# Side-chain edits in a minibinder against a cytokinin phosphoribohydrolase

The target is cytokinin riboside 5'-monophosphate phosphoribohydrolase from Veillonellaceae bacteria, or possibly one domain of it.

Target sequence: MTTYKNITVYCGSHFGNDGAFASLAARLGEALGKGGFHMIYGGGTVGLMGLAADAAMAAGGRVTGIIPRVFIEKEQAHRGITELLEVPDMVTRKQTLIESGDAFIVLPGGIGTLEELADTFSHYRIYAAPGSRPPILIANIDGIYDPLKVLFQNWLALGFIEKEDLSSIHFCSSLEEIMKILEK

Starting binder, 64 residues: MVEQAIDLMAQLADLKEKHRRAGDEPSHAFARKILMFAEHLYDNPHLITAPNLDVVREYIAKLR

A model of the two together, with the target as the first chain:
């Protein structure tokens, strides 16, 4: 009985070069599964995204993947998860990922992960009051997102975002910090 | 450390097959994914470090 039940996870299609990324992805998937959270993600089998999904399934968790028809082969759609939802296009995929989540976790990744983070941040900044915005938990492992944190602070200082816009954004340095927020 | 990575990959291949035969598809898929991570380390030898190998060992222990 936690405030957050449906957790949208954004992450890379590669493992990256730091074993801490894989460790976090696997431990997060396990924690979400054991904790009774519903993991929602892009539906692929590769890299950190597949690792997190597989760890959640192995822990007995519920996992839903949302994959556009055109990418089923290219992202190697994950048919071993609880549910795989095919959507017609990327616009629908992004909207469905946002609308499905009570909270958002951003694991290490590249430009596609950054796009998903930005889309989610922009969506709730536009369409929700600050007190109504779900948390966006950025897994800043080994400083991978330090430049992003600096960018957000620069935007605040230069007047392009408000302090209240950042109140739902959490740069977390560990799984423990992430789970502490999710289990409130 | 390359030899340790090869040994861990062999252990993961055995665990993957064990769970496949038992019909435990979630554990089979997870074992396969950890094996892919170990193969990634093997293919990039500069990533074969004690911390990275310890990640593999942790999940081998959980899969047993």
């Amino acid at each position: 009985m936690t405030t957050y039940k449906n957790i949208t996870v954004y992450c890379g299609s590669h493992f990256g070069n730091d074993g801490a990324f894989a460790s976090l992805a696997a431990r997060l998937g396990e924690a979400l599964g054991k904790g009774g959270f519903h993991m929602i993600y892009g539906g692929g089998t590769v890299g950190l995204m597949g690792l997190a999904a597989d760890a959640a399934m192995a822990a007995g968790g519920r996992v839903t993947g949302i994959i556009p028809r055109v990418f089923i082969e290219k992202e190697q759609a994950h048919r071993g998860i609880t549910e795989l939802l095919e959507v017609p296009d990327m616009v629908t995929r992004k909207q469905t990922l946002i609308e499905s989540g009570d909270a958002f976790i951003v694991l290490p990744g590249g430009i596609g992960t950054l796009e998903e983070l930005a889309d989610t941040f922009s969506h709730y900044r536009i369409y929700a009051a600050p007190g109504s915005r779900p948390p966006i938990l950025i897994a800043n492992i080994d400083g991978i997102y330090d430049p992003l944190k600096v960018l957000f602070q620069n935007w605040l200082a230069l007047g392009f975002i408000e302090k209240e816009d950042l109140s739902s954004i959490h740069f977390c340095s560990s799984l423990e910090e992430i789970m502490k927020i999710l289990e409130k | 450390m390359v030899e340790q990575a090869i040994d861990l990959m062999a252990q993961l291949a055995d665990l993957k097959e064990k769970h496949r035969r038992a019909g435990d598809e979630p554990s089979h898929a997870f074992a396969r994914k950890i094996l892919m991570f170990a193969e990634h380390l093997y293919d990039n030898p500069h990533l074969i470090t004690a911390p990275n190998l310890d990640v593999v060992r942790e999940y081998i222990a959980k899969l047993r």

The site spans two helical stretches of the target, G19 to E30 and G50 to A58, plus nearby loops that include F15, N17, T45 and H78. No assay stands behind these results: the structures and the effects on binding are all computed. Each mutant carries one edit to the running best binder and is compared with it.

1. By the model's reckoning, the Y59→F mutant is a stronger binder than the starting design. The start cannot be placed reliably on the target, so the tyrosine's contacts are unknown. F59, in the binder's third helix, rests against target S23 and A26. Dropping the hydroxyl plausibly makes the ring easier to bury beside these small residues. The edit is kept.

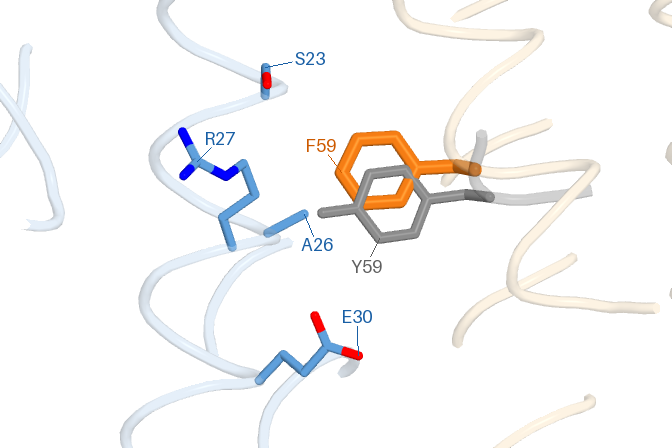
Y59→F near target S23, A26, R27 and E30, with the old side chain in gray, the new one in orange and target residues in blue. Throughout, dashed lines are the polar contacts of just the one model drawn; the description keeps to bonds found in a majority of the models.

2. Next comes F30→W, which appears in the model to impair binding. F30, in the binder's second helix, lies against target A26, L51, D54, A55 and A58. With tryptophan, no dependable binding arrangement emerges. The larger ring may not fit this patch, though there are no new contacts to confirm that. F30 stays.

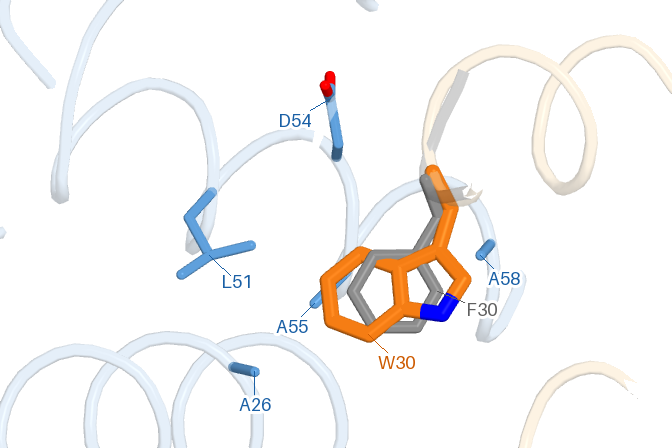
F30→W with target A26, L51, D54, A55 and A58.

3. Relative to the running best, A29→N is predicted to strengthen the association greatly. In the binder's second helix, A29 only grazes target D54, while N29 also brushes H78 and G80. A longer, polar side chain may suit this edge of the site, but such light contacts do not explain so large a gain. The edit is carried forward.

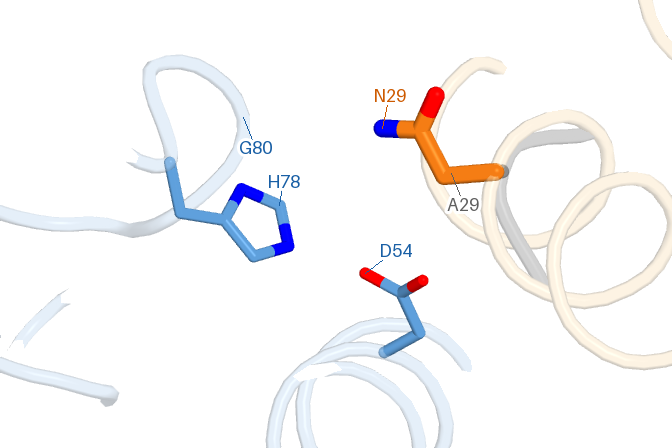
A29→N with target D54, H78 and G80.

4. After K33→S, computed binding improves. The lysine, in the binder's second helix, touches target F15, G50, L51 and D54, with a hydrogen bond to the T45 backbone and a salt bridge to D54. Serine touches just L51 and D54, and hydrogen-bonds to the latter. It may satisfy D54 without the cost of confining a long, charged side chain. S33 joins the running best.

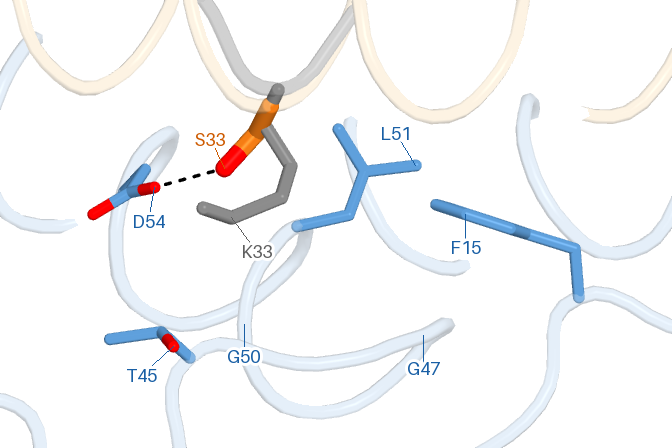
K33→S with target F15, T45, G47, G50, L51 and D54.

5. T49→I is expected to leave the binder holding the target about as tightly. Neither side chain makes lasting contact with the target from this binder loop, so the added hydrophobic surface seems to have nothing to work on. T49 stays.

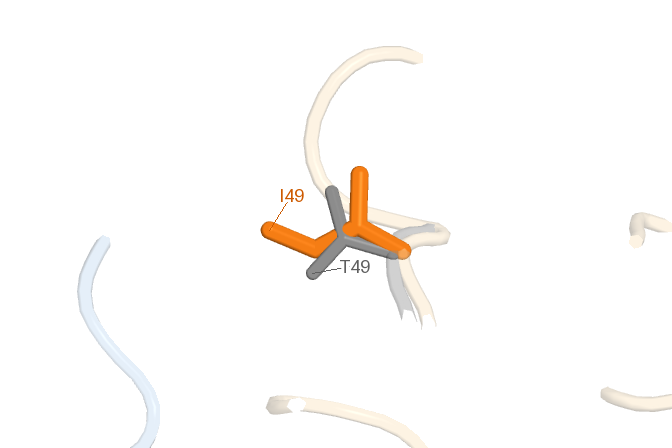
T49→I, with no target residue near enough to draw.

6. The H40→M mutant's predicted affinity is roughly maintained. H40, in the binder's second helix, leans on target F15 and hydrogen-bonds to the G16 backbone. Methionine keeps only the F15 contact, which suggests that covering the ring matters more than the hydrogen bond. The running best retains H40.

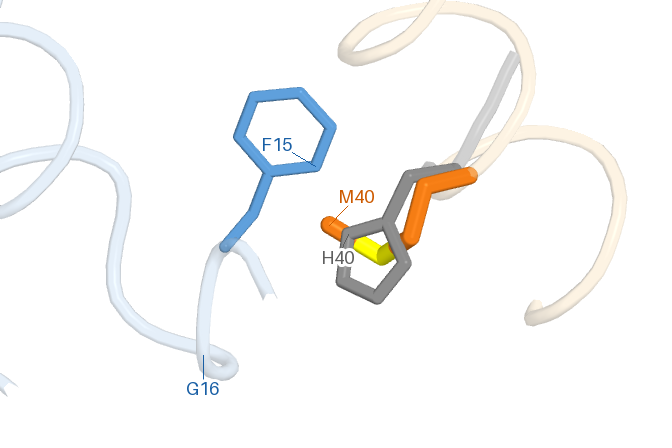
H40→M with target F15 and G16.

7. As the model sees it, the E58→H mutant is about as good a binder as the running best. E58, in the binder's third helix, skims target S23 and R27, whereas histidine finds no stable partner. Elsewhere, binder K62 gains packing against target E30 and binder F59 loses it against S23, shifts that may offset each other. The edit is set aside.

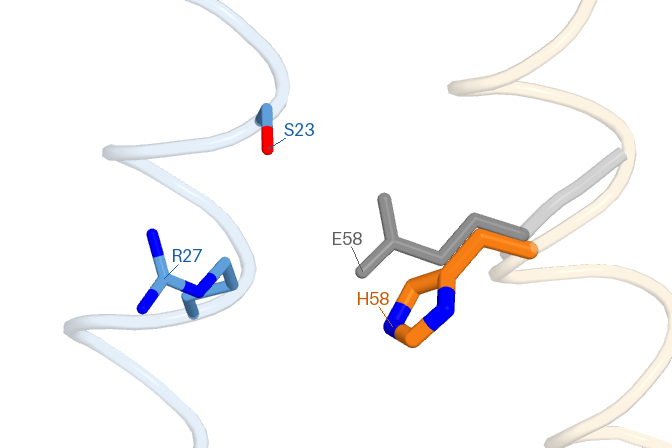
E58→H with target S23 and R27.

8. The edit modeled here is S33→D, and it appears to impair binding severely. Aspartate still sits against target L51 and D54, but serine's hydrogen bond to D54 gives way to two negative charges side by side. Repulsion is the likely cause, since neither serine nor lysine poses that problem. Binder N29 also settles against D54, and binder F30 loses target A58. S33 stays.

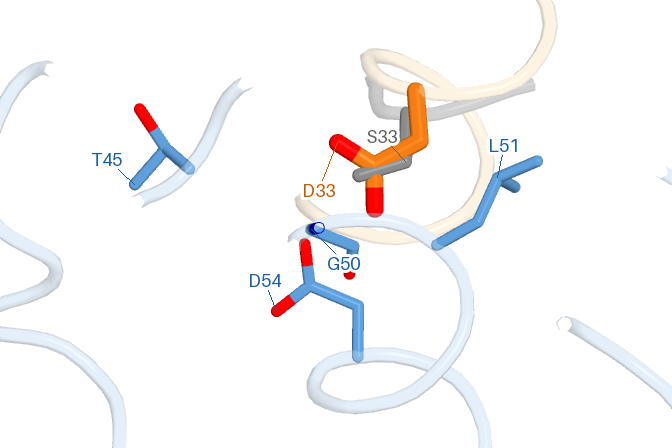
S33→D with target T45, G50, L51 and D54.

9. Compared with the running best, F37→I sharply weakens the predicted association. F37, in the binder's second helix, contacts target F15 and A22, while isoleucine contacts F15 and L51. The shorter, branched side chain probably cannot span the space as a flat ring does. A new salt bridge from binder E58 to target R27 does not make up the difference, and F37 is retained.

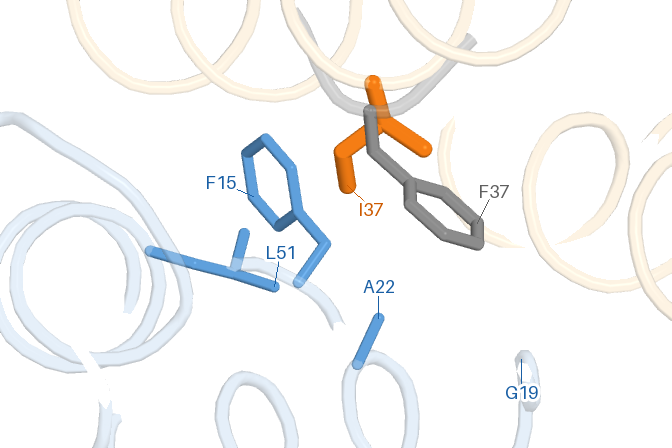
F37→I with target F15, G19, A22 and L51.

10. After E58→D, modeled binding remains comparable. The shorter acid gives up glutamate's faint contacts with target S23 and R27. As with histidine, losing them seems to cost little. E58 stays.

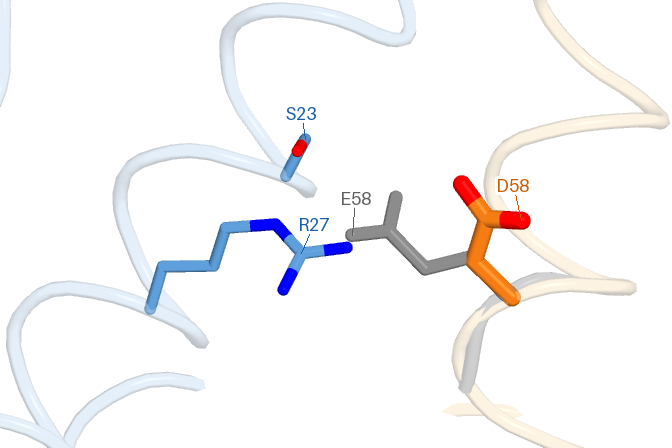
E58→D with target S23 and R27.

11. Going by the prediction, K62→E probably leaves binding just as tight. K62, in the binder's third helix, forms a salt bridge with target E30. Glutamate pairs with target R27 instead, though it lies near the like charge of E30. Having a partner for either charge may explain why the reversal is tolerated. The edit is not kept.

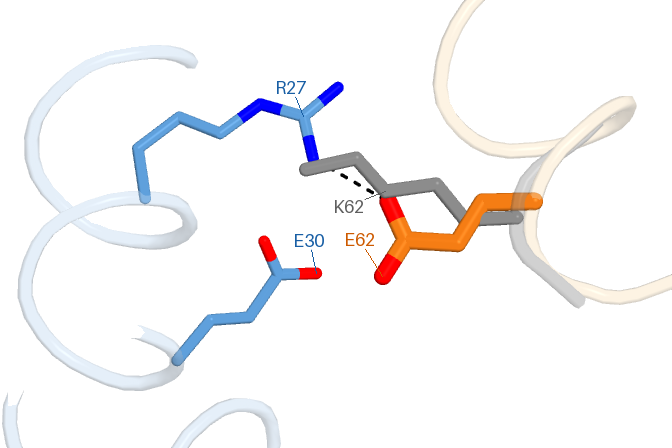
K62→E with target R27 and E30.

12. The M36→Q mutant's computed affinity holds about level. From the binder's second helix, both side chains lie against target F15. Glutamine is more polar but similar in length, which may be enough to cover the same part of the ring. M36 stays.

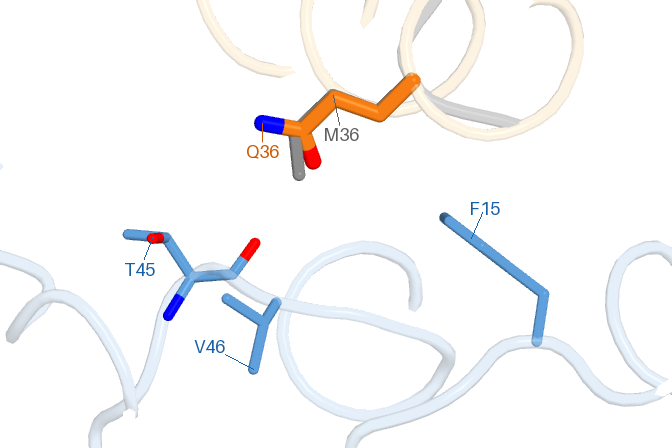
M36→Q with target F15, T45 and V46.

13. The model rates the S27→R mutant about as good a binder as the running best. S27, in the binder's second helix, has no persistent contact with the target, and even arginine only just reaches target A58. The position looks peripheral, and serine is retained.

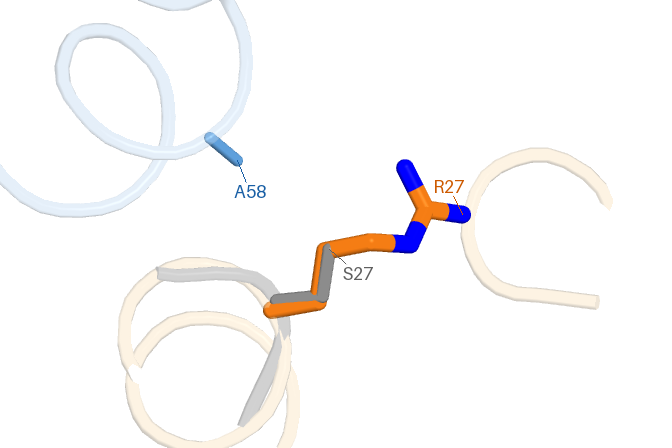
S27→R with target A58.

14. This time the modeled edit is I34→S, and it appears to enhance binding. I34, in the binder's second helix, presses on target L51, which serine scarcely reaches. Elsewhere, binder F37 gains contact with target G19, binder N52 hydrogen-bonds to the target's N17 backbone, and binder E58 hydrogen-bonds to target S23. Meanwhile, binder F30 loses target L51 and A58. Removing bulk may let the binder settle into a better position. The edit is kept.

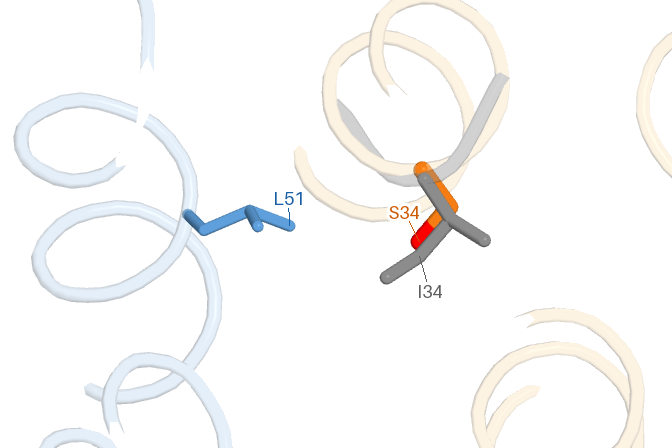
I34→S with target L51.

15. Relative to the running best, F30→H leaves the predicted association essentially unaltered. Phenylalanine now contacts target A26, D54 and A55, and histidine trades A26 for A58. Together with the tryptophan result, this suggests that ring size matters more here than hydrophobicity, although the two edits are made in different backgrounds. F30 stays.

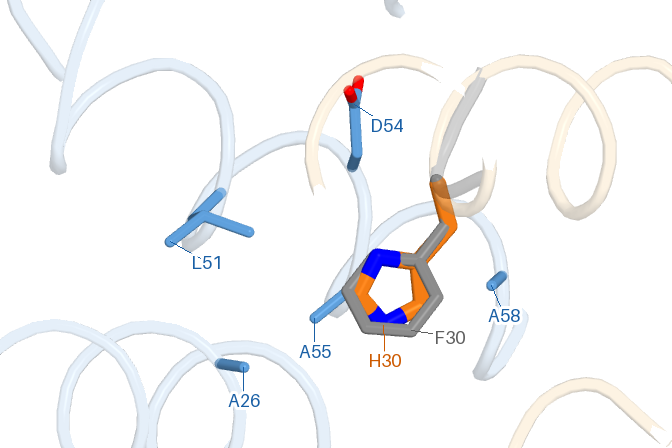
F30→H with target A26, L51, D54, A55 and A58.

The best design overall is mutant 14, which carries Y59→F + A29→N + K33→S + I34→S. It is predicted to bind far better than the start, and its interface is modeled with confidence.

Final sequence: MVEQAIDLMAQLADLKEKHRRAGDEPSHNFARSSLMFAEHLYDNPHLITAPNLDVVREFIAKLR

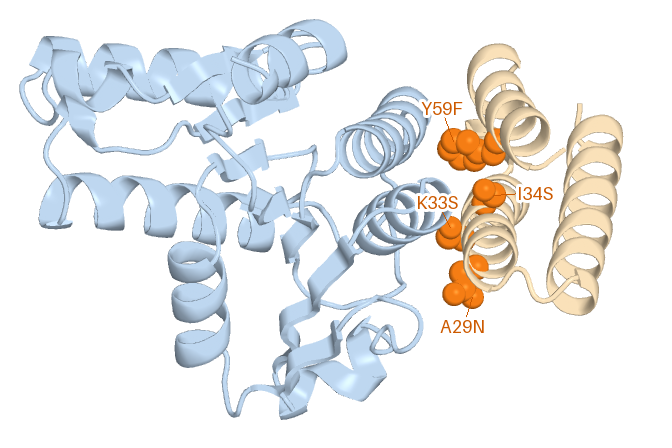
The final complex, with the target in pale blue, the binder in pale orange and the side chains that differ from the start as orange spheres.

The predictions favor a binder that lays aromatic rings over the small residues of the target's helices. Binder F37 covers target G19 and A22 along with F15, binder F59 covers A22, S23, A26 and L51, and binder F30 covers A26, D54 and A55. Phenylalanine is preferred to the alternatives tried at 37 and 59, while histidine also serves at 30. Binder M36 and H40 add contact with target F15 and accept glutamine and methionine, respectively.

Near target L51 and D54, the predictions favor compact, neutral, polar side chains: serine at binder positions 33 and 34, and asparagine at 29. Target D54 takes a hydrogen bond from binder S33 and a salt bridge from binder R32, while binder N52 bonds to the target backbone at N17 and G19. No mutant tests R32 or N52, or the packing by binder P26, L47 and V55. Binder positions 27, 49, 58 and 62 tolerate the edits tried.

The choices to avoid, by these predictions, are above all a negative charge at binder position 33, next to target D54, and isoleucine in place of the ring at 37. Tryptophan at 30, lysine at 33, isoleucine at 34 and tyrosine at 59 are also disfavored.